The surface covered by the binder in these designs is a patch of strands and loops on a copper(I)-binding protein from Azospirillaceae. It offers methionines and other nonpolar side chains, an exposed stretch of backbone, and several positive charges. Every binding outcome and structure described here comes from computation, and none has been measured.

Target sequence: MKFFAKHLALASLSMLALTGMAAAATVTVTEPFSRATAPTAKVGAAFLTLALDQGEDKLLSASSPVAEKVELHNHVMENGVAQMRSVAAIPLVAGTPVQLQPGGLHIMLIGLKQQLKAGDAVPLTLNFEKAGAVSVSVPVKGPGARPAAGAEQGGHNGHQH

Starting binder, a 63-residue miniprotein: MPKVEIKPDGDTIRVKIDAEGLSKGEVAYSAWELVTQNLDLKSPILVKIRYGDEEFKLLVPPQ

Here is the predicted structure of the unmutated complex.
């Protein structure tokens, strides 16, 4: 009679790592706007400011039902030539807001399904690496709209709304 | 509206924007916007832009 000692060591599944769920970092979107387009325009843009409350993140992509394709773009100067270039991501670091504005980083709405008119709202989904999907309603302003800090443009002859 | 002058010059277009208070980047973006919304480009064009005392170029591909 062979009695093997029943000291099968408990393969203790003692991975009781209740790692406390750290609160996810929050992305705040402020001052969203787009510009009204010509009736036949094939492209539009969205501008906004991104802020992260802690850690680091990246904006990876965006989407909107008003366009066939949405790309992240930057306005760059290379060898004395300005260009609009797609970028793969927009990095975010806590304490350093990132402003998307005319002449800088921006969201390009490619293949507009309809004209963007002042007073419209553009539904925009922003996809972050860590924060996930963030929905924004982007108001369409008049042509030539600028970030809110801007005074009137074009002097006395042309006010924008 | 900013005063805009557009003049063809071979494979280039000259744009002059009188836009007080705009940055160089904003002027370039406005020129890009003007060209892409009003012209149906078949090939890339080079846009010459005057900004104060300097001149720079903007490459605009077909949309």
């Amino acid at each position: 009679m062979k009695f093997f000692a029943k000291h099968l060591a408990l393969a203790s599944l003692s991975m009781l790592a209740l790692t406390g769920m750290a609160a996810a970092a929050t992305v705040t979107v402020t001052e969203p706007f787009s510009r009204a387009t010509a009736p036949t325009a094939k492209v539009g843009a969205a501008f906004l400011t991104l802020a992260l409350d802690q850690g680091e993140d990246k904006l990876l992509s965006a989407s909107s039902p008003v366009a066939e394709k949405v790309e992240l773009h930057n306005h760059v100067m290379e060898n004395g030539v300005a260009q609009m270039r797609s970028v793969a991501a927009i990095p975010l670091v806590a304490g350093t807001p990132v402003q998307l504005q005319p002449g800088g980083l921006h969201i390009m709405l490619i293949g507009l399904k309809q004209q963007l008119k002042a007073g419209d709202a553009v539904p925009l989904t922003l996809n972050f690496e860590k924060a996930g999907a963030v929905s924004v309603s982007v108001p369409v302003k008049g042509p030539g709209a600028r970030p809110a800090a801007g005074a009137e443009q074009g002097g006395h002859n042309g006010h924008q709304h | 509206m900013p005063k805009v002058e557009i003049k063809p010059d071979g494979d280039t277009i000259r744009v002059k924007i009188d836009a007080e208070g705009l940055s160089k980047g904003e002027v370039a973006y406005s020129a890009w916007e003007l060209v892409t919304q009003n012209l149906d480009l078949k090939s890339p064009i080079l846009v010459k832009i005057r900004y104060g005392d300097e001149e720079f170029k903007l490459l605009v591909p077909p949309q």

The binder's first helix lies against the patch, while its fourth strand hydrogen bonds to the backbone of target Gly80 and Ala82. Each round mutates the parent sequence, meaning the best binder so far, and is judged against it.

Round 1 tests Y29F/E33G/Q37A/L58M. Binder Tyr29 rests on target Phe47, Met84, Pro102 and His106, and Glu33 forms a salt bridge with target Arg35. Binder Gln37 meets target Thr37, Ala41 and the Ala38 backbone, while Leu58 touches target Ala82. If these mutations are applied, predicted binding drops sharply. No reliable bound structure emerges. Removing both a salt bridge and a hydrogen-bonding amide may be responsible, but the mutations cannot be judged separately.

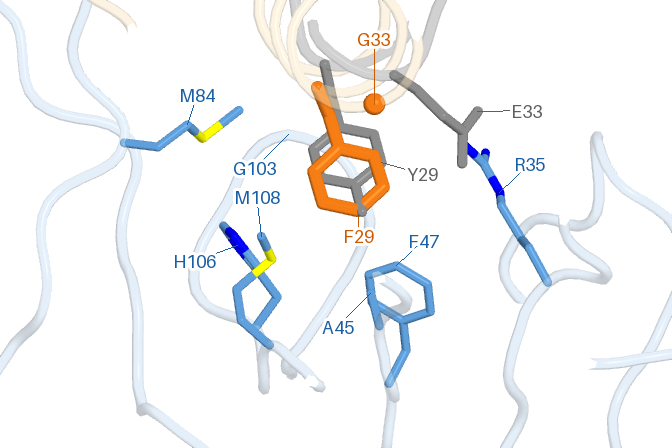
Y29F and E33G near target Arg35, Phe47, Met84 and His106, with old side chains in gray, new ones in orange and target residues in blue. Here and below, any dashes link polar atoms that lie close in one sampled model; the discussion ignores those that don't recur across predictions.

Round 2 tries E33D/Q37K/K57F, again changing the binder's partners for target Arg35 and Ala38. Binder Lys57 contacts target Val81 and bonds through its backbone to Gly80 and Ala82. Benchmarked against the parent sequence, the variant ranks far lower for predicted binding. Its placement is uncertain. Aspartate keeps the charge but is one carbon shorter, so reach may matter.

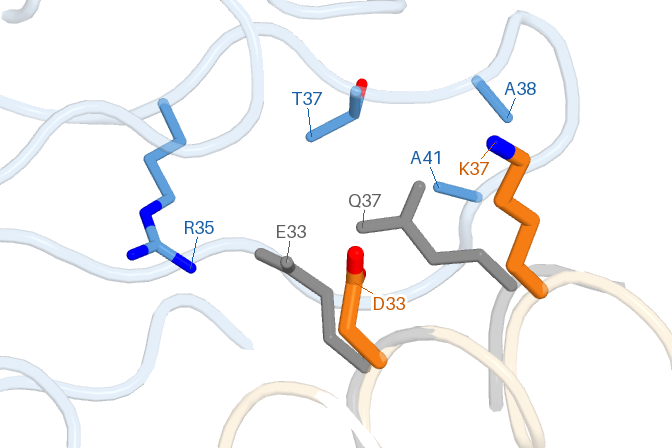
Q37K and E33D, overlaid on the earlier design's pose, near target Arg35, Thr37, Ala38 and Ala41.

Round 3 makes M1A/Y29E/E33P/Q63A. Besides the binder's Tyr29 and Glu33, it changes Met1, which has no lasting contact, and Gln63, which grazes target Val43. For this variant, predicted affinity falls steeply. There is no dependable pose to inspect, but glutamate would put a charge on a largely nonpolar patch, and proline tends to break helices.

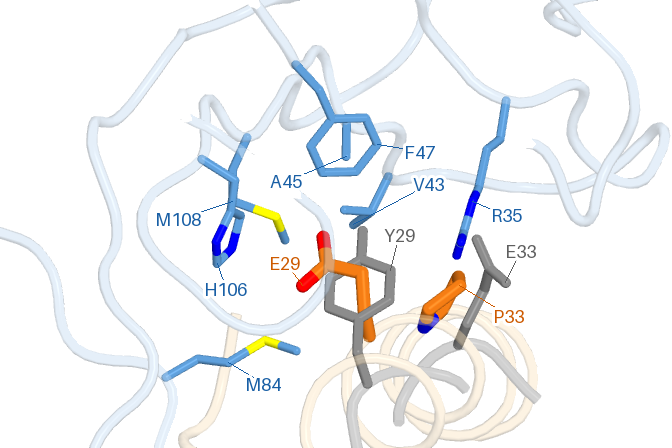
Y29E and E33P near target Arg35, Phe47, Met84 and His106.

Round 4 introduces L46V in the binder's third strand, where leucine just brushes target Val81. The predicted outcome is no real change in binding, and the parent sequence stays. Valine makes no persistent target contact, suggesting that the original touch contributes little.

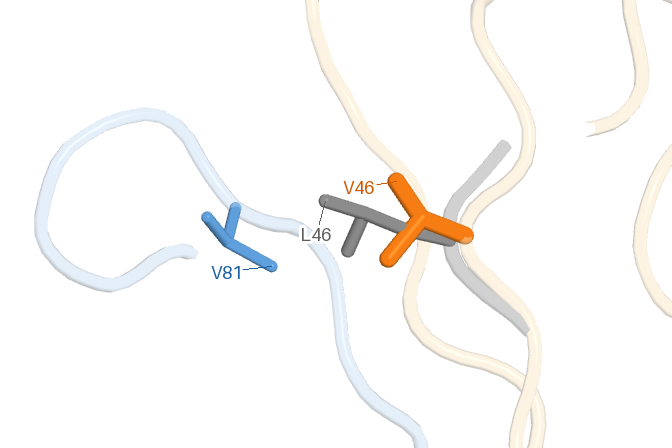
L46V beside target Val81.

Round 5 makes the same substitution in the fourth strand, L58V, where leucine lies against target Ala82. If L58V is applied, binding is predicted to rise greatly, and the variant becomes the parent sequence. Valine still touches Ala82. Binder Lys24 gains contact with target Met77, while Phe56 loses contact with Ala82. These shifts hardly explain so large a gain, though valine's preference for strands may steady the segment that pairs with the target.

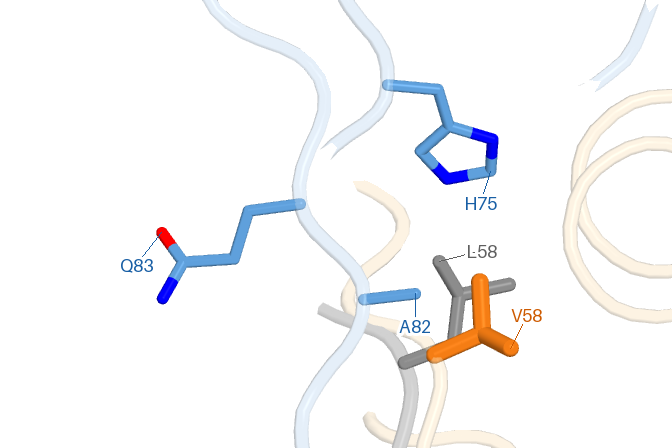
L58V near target His75, Ala82 and Gln83.

Round 6 tests K24Q/G25N/E33I/Q37F along the binder helix. Lys24 leans on target Met77, Gly25 skims target Pro102 and Gly103, and Glu33 and Gln37 hold target Arg35 and the Ala38 backbone. Compared with the parent sequence, the variant ranks much lower in predicted binding. The complex cannot be modelled with confidence. Neither isoleucine nor phenylalanine can replace the polar bonds removed, which is one plausible cause.

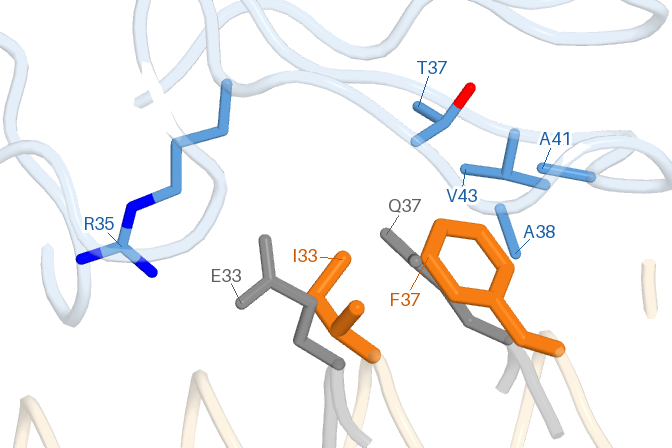
Q37F and E33I near target Arg35, Thr37, Ala38 and Ala41.

Round 7 combines S30G/L46N/L59M. Binder Ser30 and Leu46 lightly touch target Arg35 and Val81, respectively, while Leu59 lies against target Gln83 and shares a backbone hydrogen bond with Ala82. Computed affinity for this variant falls a long way. No trustworthy pose is found. Glycine in a helix and asparagine in place of a nonpolar strand residue could both destabilize the binder itself.

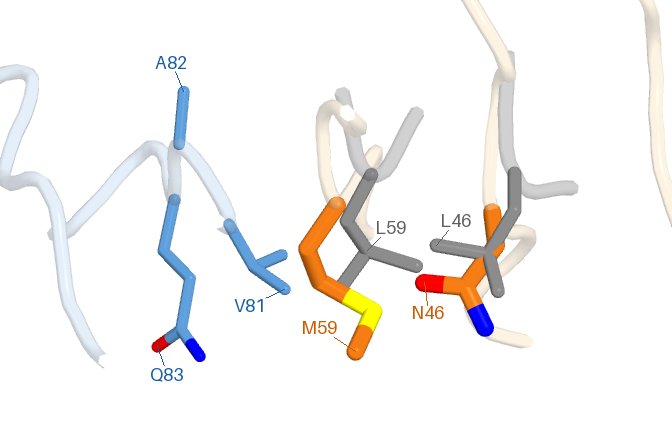
L59M and L46N near target Val81, Ala82 and Gln83.

Round 8 changes the pairing strand with F56Y/K57M/L59E. Binder Phe56 touches target Met77, Lys57 and Leu59 supply the backbone bonds, and Leu59 also meets target Gln83. The modelled outcome is a loss of binding. Yet those contacts survive, Met57 touches target Val81, and Glu59 adds a hydrogen bond to Gln83. Elsewhere, binder Gln37 loses target Ala41. The contacts leave the decline unexplained, and an added hydrogen bond evidently guarantees nothing.

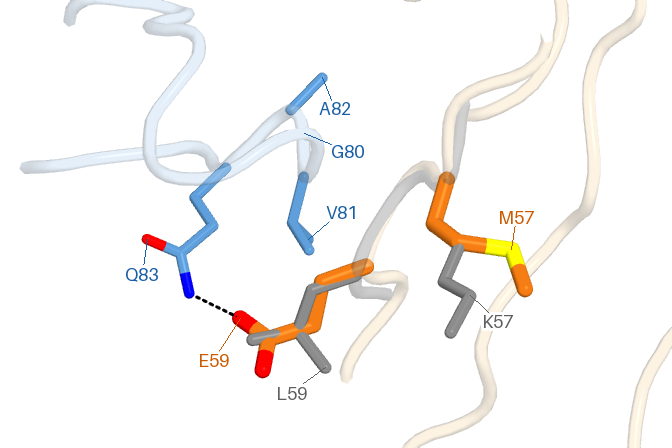
K57M and L59E along target Gly80, Val81, Ala82 and Gln83.

Round 9 applies L22F/A28G/E33I. Binder Leu22 rests against target Arg146, Ala28 sits at the fringe of target His75 and Ala82, and Glu33 pairs with target Arg35. With these mutations, binding is expected to go far down. The binder's position is unresolved. The salt bridge is again removed, and a helical glycine may add to the cost.

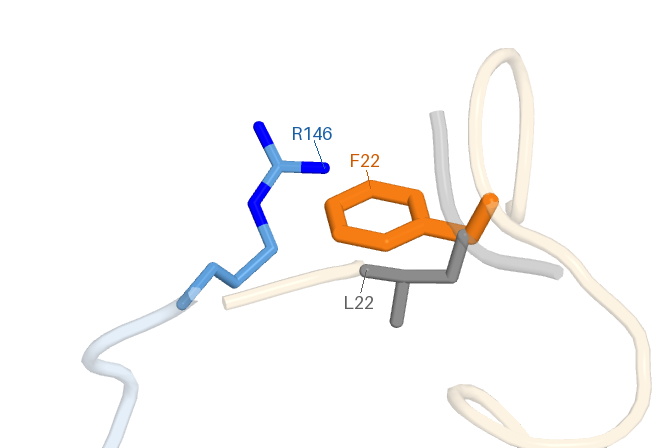
L22F beside target Arg146.

Round 10 tests G25L alone, replacing a binder glycine that only grazes target Pro102 and Gly103. Benchmarked against the parent sequence, it ranks about equally for predicted binding and is not kept. Leucine reaches target His75, Val76, Met77 and Gly103, and binder Gln37 gains contact with target Ala38. There appears to be room here, but filling it is not enough.

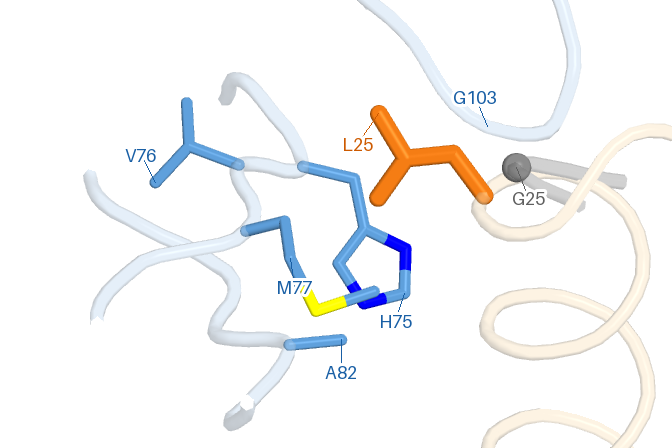
G25L near target His75, Val76, Met77 and Gly103.

Round 11 includes that mutation in M1S/G25L/Y29W/L59Y. Binder Met1 is free of the target, Gly25 skims it, Tyr29 occupies the patch around target Phe47 and Met84, and Leu59 lies by target Gln83. For this variant, predicted affinity rises, and all four mutations are carried forward. Trp29 keeps the tyrosine's contacts and adds target Ala45, Leu25 meets target His75, Val76 and Gly103, and Tyr59 preserves the strand contacts. Binder Gln37 gains a bond to the target Val43 backbone but loses Ala41, while binder Gly21 and Leu22 release target Arg146. The larger indole ring may cover the patch better, although no mutation can claim the credit alone.

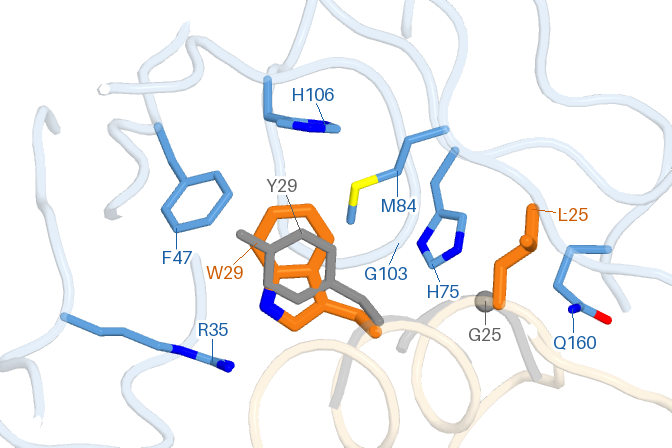
Y29W and G25L near target Arg35, Phe47, His75, Met84 and His106.

Round 12 makes S30N/S43K/V47A, at three binder positions without stable target contacts in the current parent sequence. The predicted outcome is a gain in binding, so this variant takes over. Asn30 hydrogen bonds to target Arg35, while binder Lys43 and Ala47 remain out of contact. Binder Leu22 regains target Arg146, Leu25 loses target His75, and Gln37 trades its bond to target Val43 for closer contact with Ala38. A second partner for Arg35 is a plausible benefit, but effects within the binder's fold could also contribute.

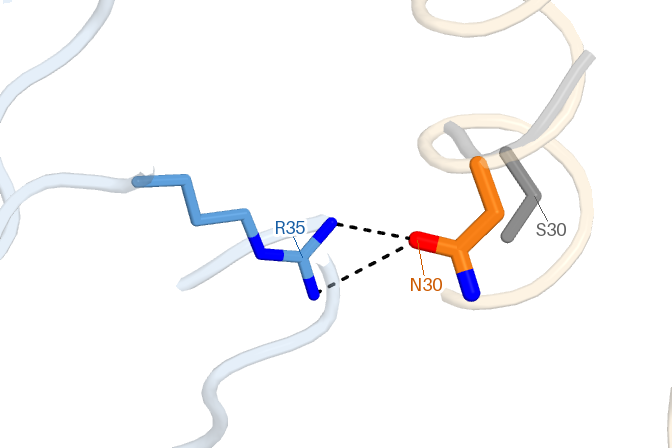
S30N beside target Arg35.

Round 13 tries G21Q/E26D/K57I/Y59W. Binder Gly21 brushes target Arg146, Glu26 forms a salt bridge with it, and Lys57 and Tyr59 run along target Gly80 to Gln83. If these mutations are applied, computed binding goes down sharply. No convincing complex results. The shorter acid may miss the arginine, or the new strand side chains may fit poorly.

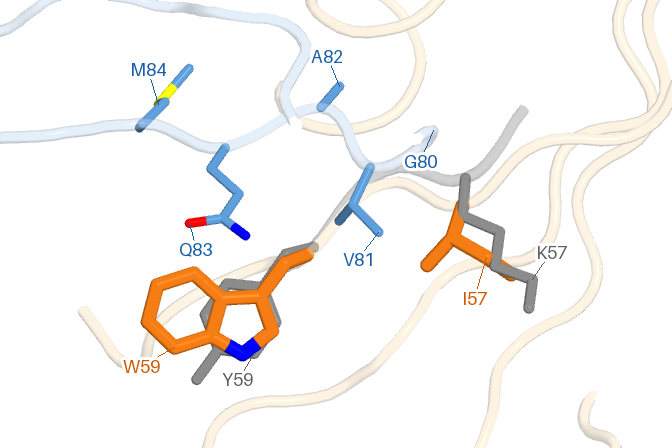
K57I and Y59W along target Gly80 to Met84.

Round 14 tests A28H/N30Q/E33D. Binder Ala28 lightly contacts target His75 and Ala82, while Asn30 and Glu33 both engage target Arg35. Set against the parent sequence, the variant ranks far lower for predicted binding. Its pose is unreliable. Changing the length of both arginine partners may spoil their geometry, and histidine may crowd position 28.

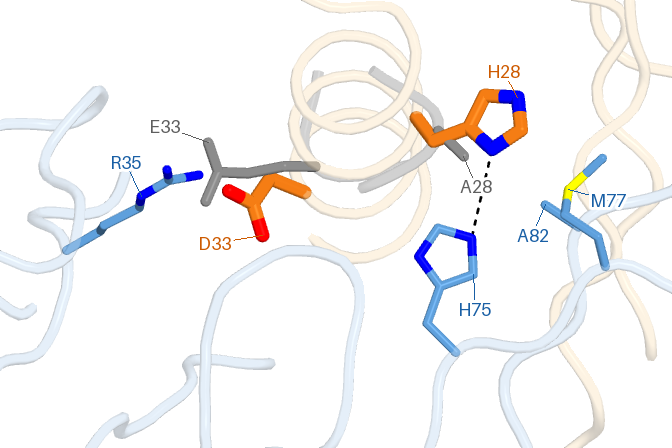
A28H and E33D near target Arg35, His75 and Ala82.

Round 15 introduces K24V/L25W/E33Q/K57S. Binder Lys24 and Leu25 share target Met77, Glu33 pairs with target Arg35, and Lys57 joins the strand pairing. For this variant, predicted affinity falls markedly. Ser57 keeps the backbone bonds and Trp25 adds target His75, but Val24 scarcely reaches Met77 and binder Gln37 has less contact with target Ala38. Gln33 hydrogen bonds to Arg35 and the target Pro143 backbone. The result suggests that neutral bonds may not replace the salt bridge, though the other mutations could share the blame.

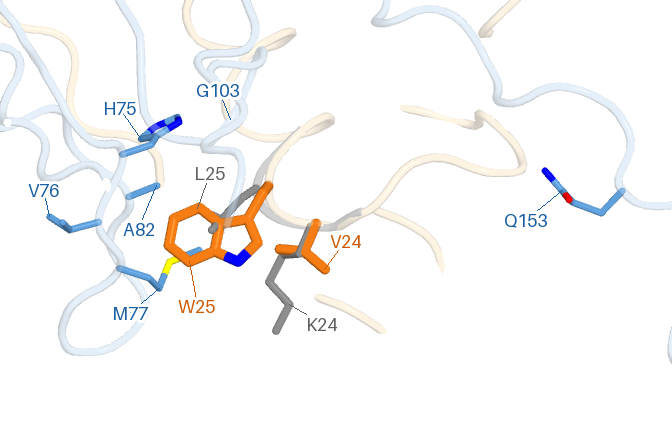
L25W and K24V near target His75, Val76, Met77 and Gly103.

Round 16 makes E26N/Q37K/Q63T. Binder Glu26 pairs with target Arg146, Gln37 holds target Thr37 and Ala38, and Gln63 touches target Val43. The computed outcome is a loss of binding. Thr63 keeps its contact, but Asn26 only grazes target Pro102 and Gly103, and Lys37 only grazes Ala38. The missing salt bridge and missing hydrogen bond to the backbone are the likeliest causes.

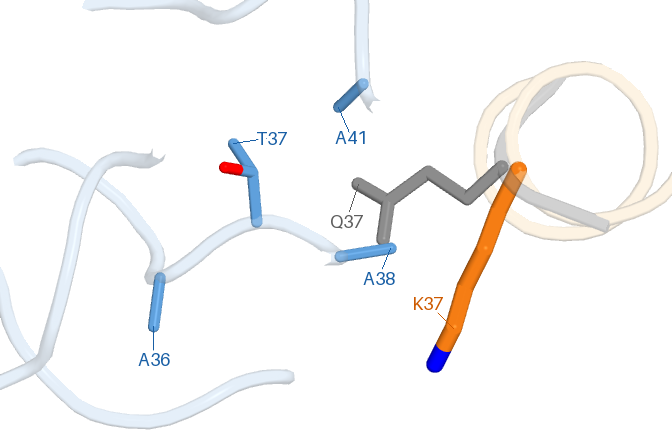
Q37K near target Ala36, Thr37, Ala38 and Ala41.

Round 17 combines E20D/A28Y/W29F/Y59F. Binder Glu20 has no regular contact, Ala28 borders target His75 and Ala82, Trp29 covers the patch around target Phe47, and Tyr59 lies by target Gln83. With these mutations, binding is predicted to drop steeply. The binder cannot be placed with certainty. Phenylalanine offers less surface than tryptophan, and tyrosine may be too bulky at position 28.

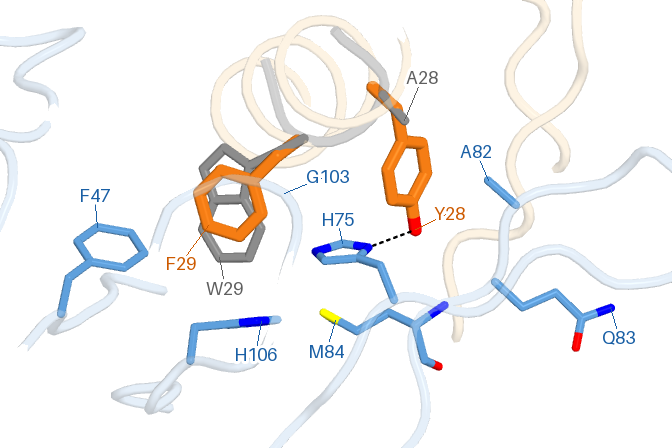
W29F and A28Y near target Phe47, His75, Ala82 and Met84.

Round 18 tests F56R, replacing the binder ring that lies against target Met77. Benchmarked against the parent sequence, F56R ranks far lower for predicted binding. Arginine finds no lasting target contact. Binder Lys24 also loses Met77, Lys57 loses its backbone bond to target Gly80, and Gln37 has less contact with target Ala38. Methionine packs well with aromatic rings, and this one seems to help seat the neighboring residues too.

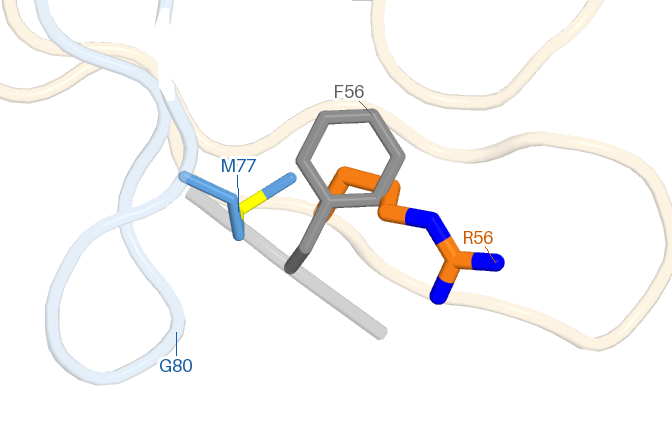
F56R near target Met77 and Gly80.

The best design overall is the variant from round 12, carrying M1S/G25L/Y29W/S30N/S43K/V47A/L58V/L59Y. Its predicted binding is far better than the starting binder's, and its interface is modelled with confidence.

Final binder: SPKVEIKPDGDTIRVKIDAEGLSKLEVAWNAWELVTQNLDLKKPILAKIRYGDEEFKVYVPPQ

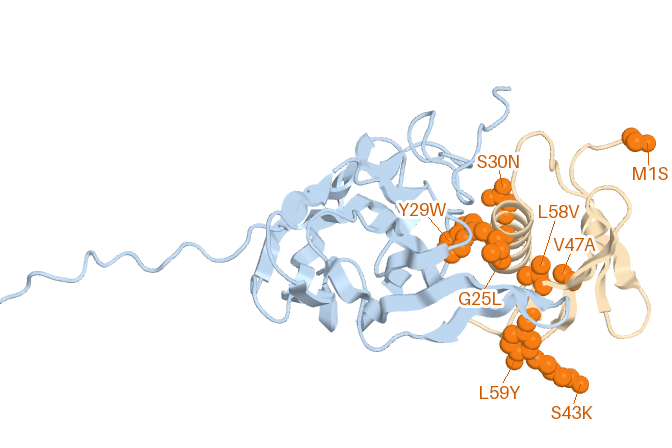
The whole final complex, with the target in pale blue, the binder in pale orange and side chains that differ from the start as orange spheres.

The predictions favor a binder that joins nonpolar packing to a paired strand. Single mutations give the clearest evidence: binder position 58 prefers valine to leucine, and position 56 prefers phenylalanine to arginine beside target Met77. The backbone at binder positions 57 and 59 should stay paired with target Gly80 and Ala82. On the helix, the best design places Trp29 over target Phe47, Met84 and His106, and the never-mutated Trp32 against target Val43, Met84 and Met108. Leucine fits at binder position 25 but brings no predicted gain alone.

Around this core, the predictions favor binder Glu33 and Asn30 facing target Arg35, Glu26 facing target Arg146, and Gln37 bonding to the target Ala38 backbone. Every variant replacing Glu33 or binder Ala28 fares far worse, although these positions never change alone. The changes to avoid, as far as such combined mutations can show, are shortening or neutralizing the two glutamates, replacing Gln37, crowding position 28, putting charge against the nonpolar patches, and adding glycine or proline to the helix.